# Designing a minibinder for a Kocuria DUF1918 protein

The target is a DUF1918 domain-containing protein from Kocuria.

Target sequence: MTAPSPTTAPARWILGLSRVAPGDRIEVWEHRKLRCTGTVSQVAPHLGVLWLLEDRTGIPRLATLRDHRLRRCPLRPAA

Starting binder: SRRYRVRFDDGSTVEISEAELARIRALKRRGSLPSQALRTASGAWLALDANNNLIVIDPKGRAIAYNADGFEFRQ

Backbone model:
């Protein structure tokens, strides 16, 4: 058994919502701009939508793959 | 004031008032993208996507979408 290598967890753009779950941390991007970050509250994969609570405000917001680019938050800070 | 009944696949319903629809449209016009969701008196959540499709989410997390003409749609 080999020792696990360090992995660089790449920024992961979300292409479908089937593996997105409540509690996941995501970024919502529009036209190369980060619009908000938050924690997923609910997911409707058959509609291509999810609902998140925005980090700074607690405001619930709708994000969709049709309207936005979605990315998982980085697993480690940029150094 | 007019109320609208939304039926989910399990036969359950939530109701949405005309005032709640007007409020969600006003929230979207203020440029809150991604769109701010509005909780209804019936306990559902409403939001508009960029094309003004209405997304209705019941308290159990089931979701239905309607286009601007009022017809249900799926992705």
């Amino acid at each position: 058994m080999t020792a696990p290598s360090p992995t660089t967890a790449p920024a992961r753009w979300i292409l479908g919502l089937s593996r997105v779950a409540p509690g996941d941390r995501i970024e919502v991007w529009e036209h190369r701009k980060l619009r908000c970050t938050g924690t997923v509250s609910q997911v409707a994969p058959h509609l291509g939508v999810l609902w998140l609570l925005e980090d700074r405000t607690g405001i619930p917001r709708l994000a969709t793959l049709r309207d936005h680019r979605l990315r998982r938050c980085p697993l480690r800070p940029a150094a | 004031s007019r109320r609208y009944r939304v039926r989910f696949d399990d036969g359950s319903t939530v109701e949405i008032s005309e005032a709640e629809l007007a409020r969600i449209r006003a929230l979207k016009r203020r440029g809150s993208l991604p769109s701010q969701a509005l909780r209804t008196a019936s306990g559902a959540w409403l939001a508009l996507d960029a094309n003004n499709n209405l997304i209705v989410i019941d308290p159990k997390g089931r979701a239905i979408a309607y286009n601007a003409d009022g017809f249900e749609f799926r992705q």

Every structure and binding effect here is predicted by computation; nothing is measured.

## Serine 32 to threonine, arginine 74 to lysine

What do two conservative swaps in the binder's loops do?

Result: Predicted affinity falls, and the starting design remains the template. Ser32 only grazes target Arg61, and Arg74 grazes target His46 and Leu47. These faint contacts do not explain the loss, and the variant cannot be placed reliably.

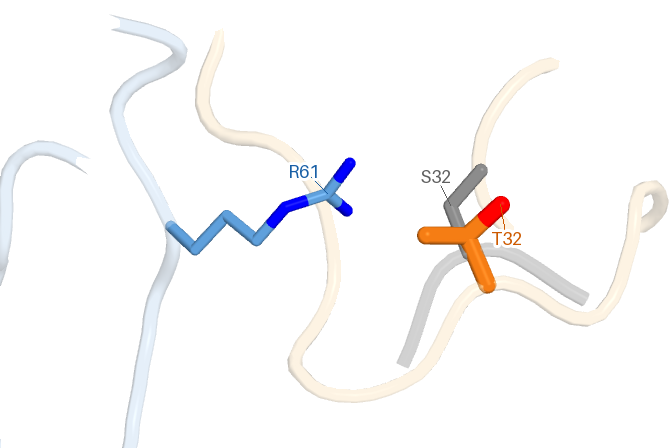
Serine 32 to threonine near target Arg61, with old side chains gray, new ones orange and target residues blue. Only one of the repeated predictions is pictured each time, with dashes for its possible hydrogen bonds; a bond that most other predictions lack is treated as absent in the text.

## Aspartate 49 to glutamine, glycine 61 to tyrosine

How does the binder take these two strand swaps?

Result: They are predicted to be damaging, and the modelled placement is uncertain. Asp49 forms a salt bridge with target Arg66, which neutral glutamine cannot keep. Gly61 lies near target Gln42, where a ring may not fit. Either could be responsible.

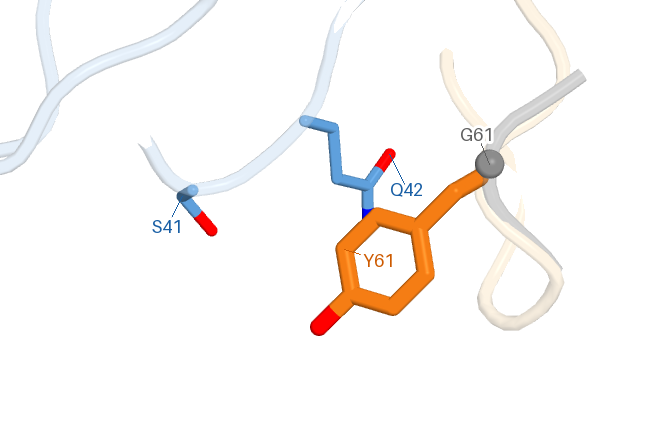
Glycine 61 to tyrosine, overlaid on the earlier pose, with target Ser41 and Gln42.

## Leucine 33 to tryptophan, aspartate 49 to glutamine, asparagine 51 to aspartate

What if Gln49 comes with two loop swaps?

Result: Predicted affinity is far lower, with no dependable pose. Asp51 might offer target Arg66 another acid, but the Asp49 salt bridge is again forfeited. Leu33 only brushes target Glu30, Arg35 and Arg61, and tryptophan may crowd that polar patch.

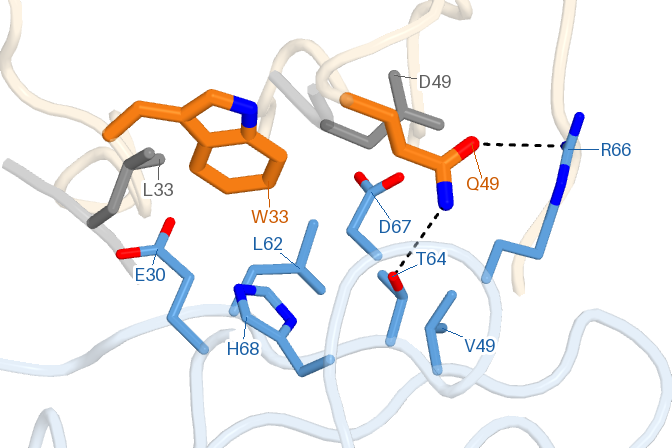
Aspartate 49 to glutamine and leucine 33 to tryptophan, with target Glu30, Arg66 and Asp67.

## Leucine 33 to glycine, alanine 50 to serine, isoleucine 57 to leucine

What follows from trimming one side chain, adding a hydroxyl and reshaping another?

Result: Predicted affinity rises, and this becomes the template. Ser50 keeps alanine's packing and backbone hydrogen bond with target Asp67 and adds a second bond, as suits a hydroxyl beside a carboxylate. Leu57, on a strand, retains target Trp51 and also reaches target Gln42. Gly33 gives up a faint touch on target Arg61. The three swaps share the credit.

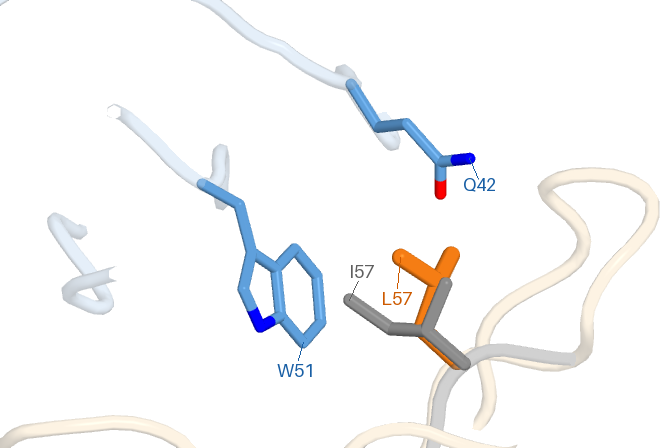
Isoleucine 57 to leucine, with target Gln42 and Trp51.

## Leucine 48 to phenylalanine, aspartate 49 to glutamate, serine 50 to glycine, isoleucine 64 to asparagine

How does the binder fare with three consecutive swaps and a fourth on another strand?

Result: The variant scores below the template in predicted affinity. Glu49 rests on target Thr64 and restores the Arg66 salt bridge, which the template's Asp49 no longer makes. Gly50, however, loses both hydrogen bonds to target Asp67, perhaps the greater cost. Positions 48 and 64 stay marginal, near target Leu62 and Leu47.

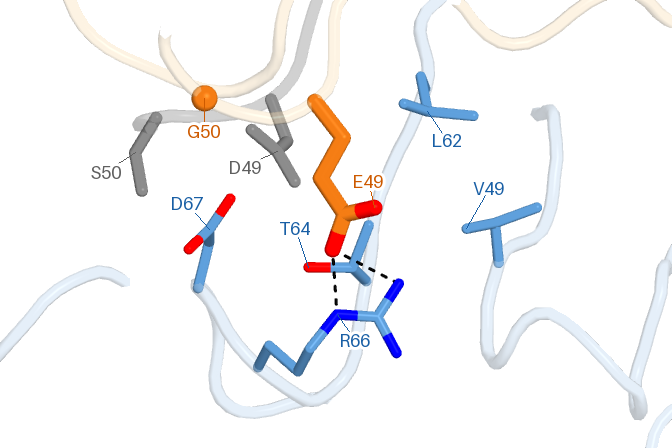
Aspartate 49 to glutamate and serine 50 to glycine, with target Thr64, Arg66 and Asp67.

## Serine 35 to threonine, serine 50 to valine, isoleucine 64 to valine

Do these branched side chains suit the binder?

Result: The set is predicted to destabilize the complex. Thr35 preserves the backbone pairing with target Leu62, and Val64 still skims target Leu47. Val50 keeps its packing and backbone bond with target Asp67 but loses the side-chain bond, which suggests the hydroxyl matters.

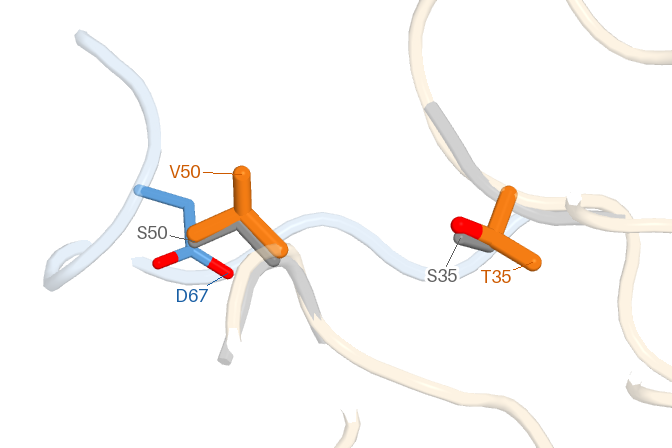
Serine 35 to threonine and serine 50 to valine, with target Asp67.

## Serine 50 to arginine, alanine 63 to isoleucine

What happens when two small binder residues grow?

Result: Predicted affinity falls steeply, and the binder's position becomes unclear. Arginine could complement target Asp67 in charge, but may be too long for serine's close fit. Binder Ala63, on a strand, has a backbone hydrogen bond with target His46 that added bulk could disturb.

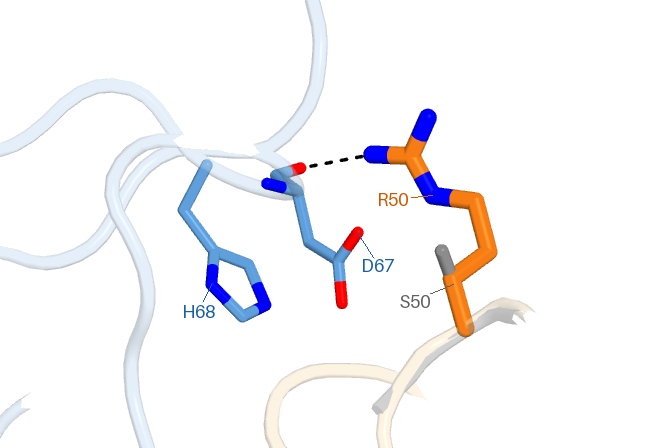
Serine 50 to arginine, with target Asp67 and His68.

## Serine 32 to aspartate, alanine 37 to serine, tryptophan 45 to leucine, alanine 47 to glycine

What comes of two more polar loop residues and two smaller strand residues?

Result: The combination is predicted to be advantageous and becomes the template. Asp32 gains a salt bridge with target Arg35. Ser37 keeps its backbone pairing and packing with target Pro60 and adds a hydrogen bond to target Trp51. Leu45 holds Trp51 but lets go of Pro60, while Gly47 loosens from target Leu62. The new polar bonds plausibly outweigh the lost packing, though no swap is tested alone.

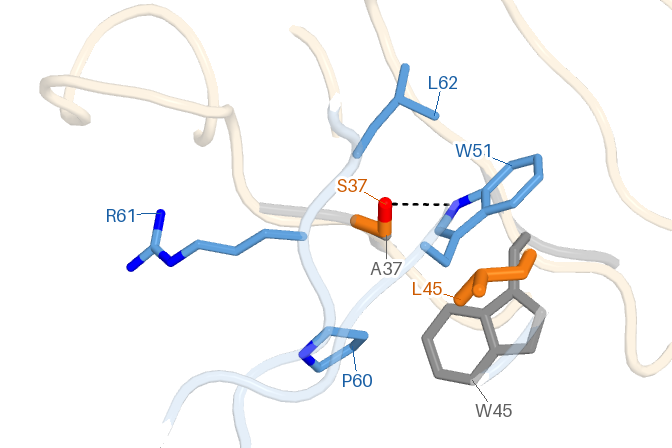
Alanine 37 to serine and tryptophan 45 to leucine, with target Trp51 and Pro60.

## Leucine 48 to arginine, leucine 57 to tryptophan

How do a charge and a large ring serve in place of two strand leucines?

Result: Predicted affinity is much lower, and no trustworthy pose emerges. Leu57 already fits against target Gln42 and Trp51, so tryptophan may overfill the space. Leu48 hardly meets target Leu62; arginine there might instead unsettle the binder's own fold.

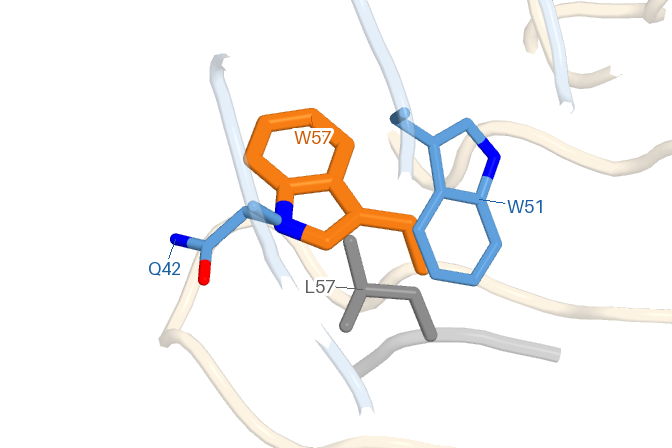
Leucine 57 to tryptophan, overlaid on the earlier pose, with target Gln42 and Trp51.

## Leucine 57 to isoleucine, alanine 63 to aspartate, isoleucine 64 to asparagine, glutamine 75 to glutamate

What if isoleucine returns alongside three swaps toward the binder's C-terminus?

Result: The set is predicted to be strongly damaging, leaving the pose unresolved. Isoleucine earlier lacked leucine's contact with target Gln42. The other positions border target His46 and Leu47, and a charge at 63, whose backbone bonds to His46, may be hard to accommodate.

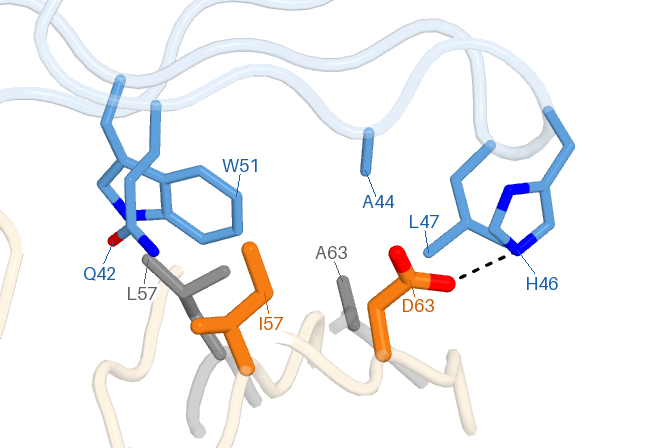
Alanine 63 to aspartate and leucine 57 to isoleucine, with target Gln42, His46, Leu47 and Trp51.

## Glycine 31 to serine, leucine 46 to isoleucine

What do a small loop addition and a strand isomer bring?

Result: Predicted affinity is higher, giving a new template. Ser31 lightly touches target Arg61, where glycine had no lasting contact, and Ile46 loses leucine's faint touch on target Trp51. Elsewhere, binder Pro34 now packs against target Ala63, and binder Gln75 against target Leu47. The benefit may be indirect, through a shift in how the binder sits.

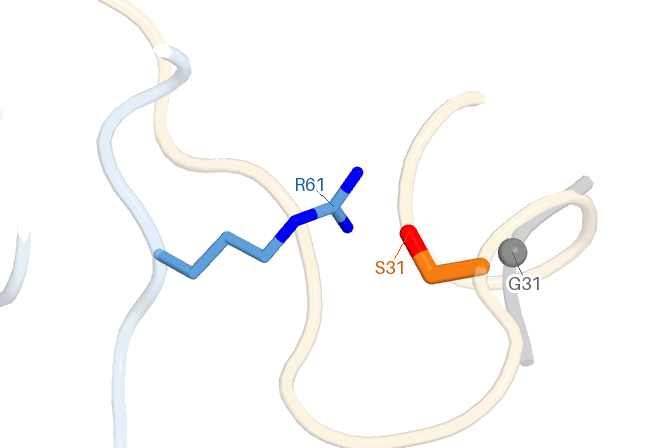
Glycine 31 to serine, with target Arg61.

## Serine 35 to alanine, serine 37 to arginine

How does the binder respond to replacing two serines in one loop?

Result: Predicted affinity drops sharply, with no reliable docking. These serines pair through their backbones with target Leu62 and Pro60. Alanine could in principle keep its bond, but arginine removes the hydroxyl bonded to target Trp51 and may force the backbones apart.

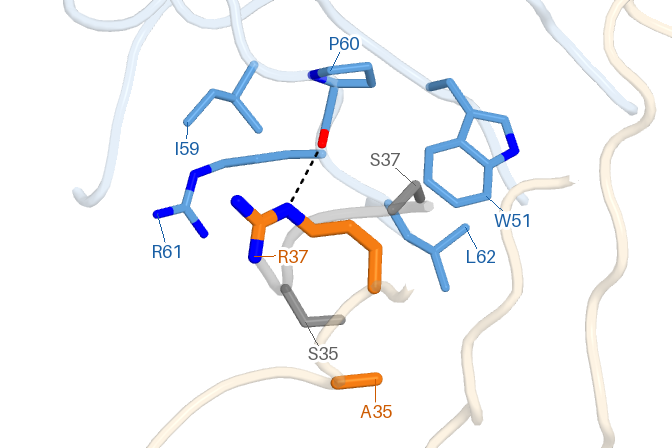
Serine 37 to arginine and serine 35 to alanine, with target Trp51, Pro60 and Leu62.

## Glycine 33 to glutamate, glutamine 75 to aspartate

What is the effect of two more acids in the binder's loops?

Result: Predicted affinity is lower. Glu33 goes beyond glycine's light contacts to hydrogen-bond with target His68, but presses against like-charged target Glu30. Asp75 loses glutamine's contact with target Leu47. The Asp32 salt bridge and Ser50's packing also disappear, probably outweighing the new bond and the relief of Asp49 no longer lying near target Asp67.

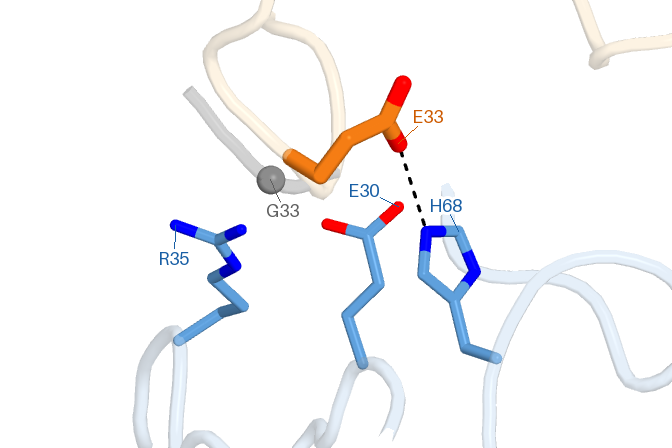
Glycine 33 to glutamate, with target Glu30, Arg35 and His68.

## Serine 35 to alanine, serine 37 to arginine, glycine 47 to valine, aspartate 49 to proline

What if Ala35 and Arg37 come with two strand swaps?

Result: This variant scores far below the template in predicted affinity, and its placement is doubtful. Valine might refill the space beside target Leu62, and proline removes an acid near target Asp67. Yet proline tends to break strands, and the loop swaps have already fared badly without these additions.

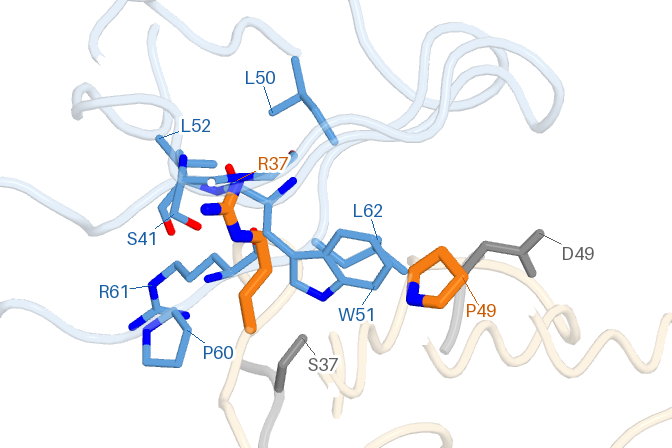
Serine 37 to arginine and aspartate 49 to proline, overlaid on the earlier pose, with target Trp51, Pro60 and Leu62.

## Serine 31 to proline, serine 50 to proline, asparagine 53 to arginine, arginine 74 to asparagine

How does the binder handle two loop prolines and a relocated positive charge?

Result: They are predicted to destabilize the complex greatly, and the pose is uncertain. Pro50 has neither a hydroxyl nor a backbone NH to offer target Asp67. Arg53, on a strand, could repel nearby target Arg66. Positions 31 and 74 make only glancing contacts in the template.

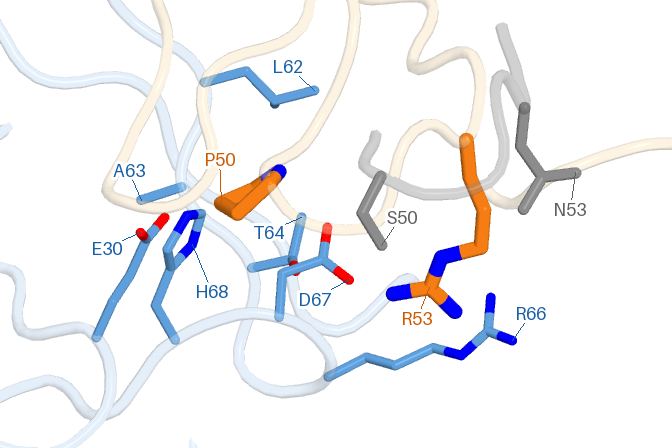
Asparagine 53 to arginine and serine 50 to proline, overlaid on the earlier pose, with target Arg66 and Asp67.

## Serine 31 to tyrosine, leucine 57 to phenylalanine, alanine 63 to leucine

What do three bulkier side chains do for the binder?

Result: Predicted affinity falls a long way, without a credible pose. Tyr31 adds bulk near target Arg61, Phe57 beside target Gln42 and Trp51, and Leu63 beside target His46. Crowding would fit the earlier enlargements at 57 and 63, though none is isolated.

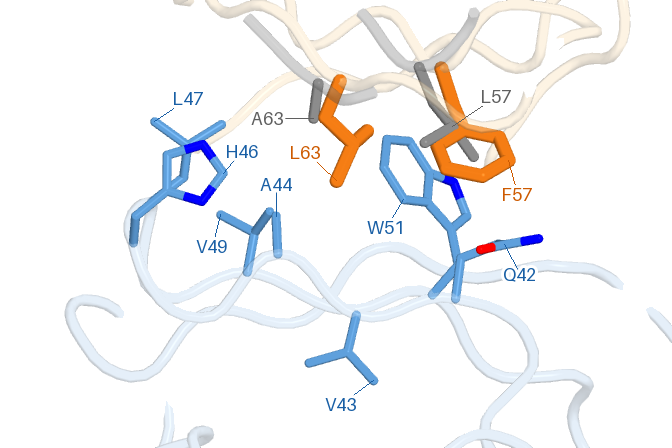
Alanine 63 to leucine and leucine 57 to phenylalanine, with target Gln42, His46 and Trp51.

## The resulting design

The best design is the template carrying Ser31, Asp32, Gly33, Ser37, Leu45, Ile46, Gly47, Ser50 and Leu57. Its predicted affinity is far higher than the starting binder's, and its interface is confidently modelled.

Final sequence: SRRYRVRFDDGSTVEISEAELARIRALKRRSDGPSQSLRTASGALIGLDSNNNLIVLDPKGRAIAYNADGFEFRQ

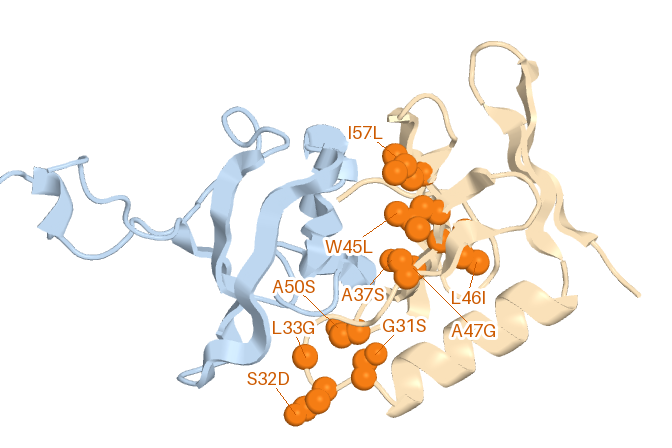
The final complex, with the target pale blue, the binder pale orange and side chains changed from the start as orange spheres.

## What this target wants

The predictions favor a binder loop lying close along the target's strand: Pro34 against target Val28, Cys36, Arg61 and Ala63, Gln36 against target Ile59, and serines 35 and 37 pairing their backbones with target Leu62 and Pro60. They favor small hydroxyl side chains at 37 and 50, bonding to target Trp51 and Asp67, and an acid at 32 for target Arg35.

Medium aliphatic residues at binder positions 45, 55 and 57 surround target Trp51. Binder Ala63 bonds to target His46, while binder Ala65 and Gln75 cover target Leu47.

Because the swaps come in groups, the cautions are inferences. The predictions disfavor aromatic rings at 57, anything larger than alanine at 63, arginine at 37, losing the hydroxyl at 50, prolines at 49 or 50, and bulk or negative charge at 33.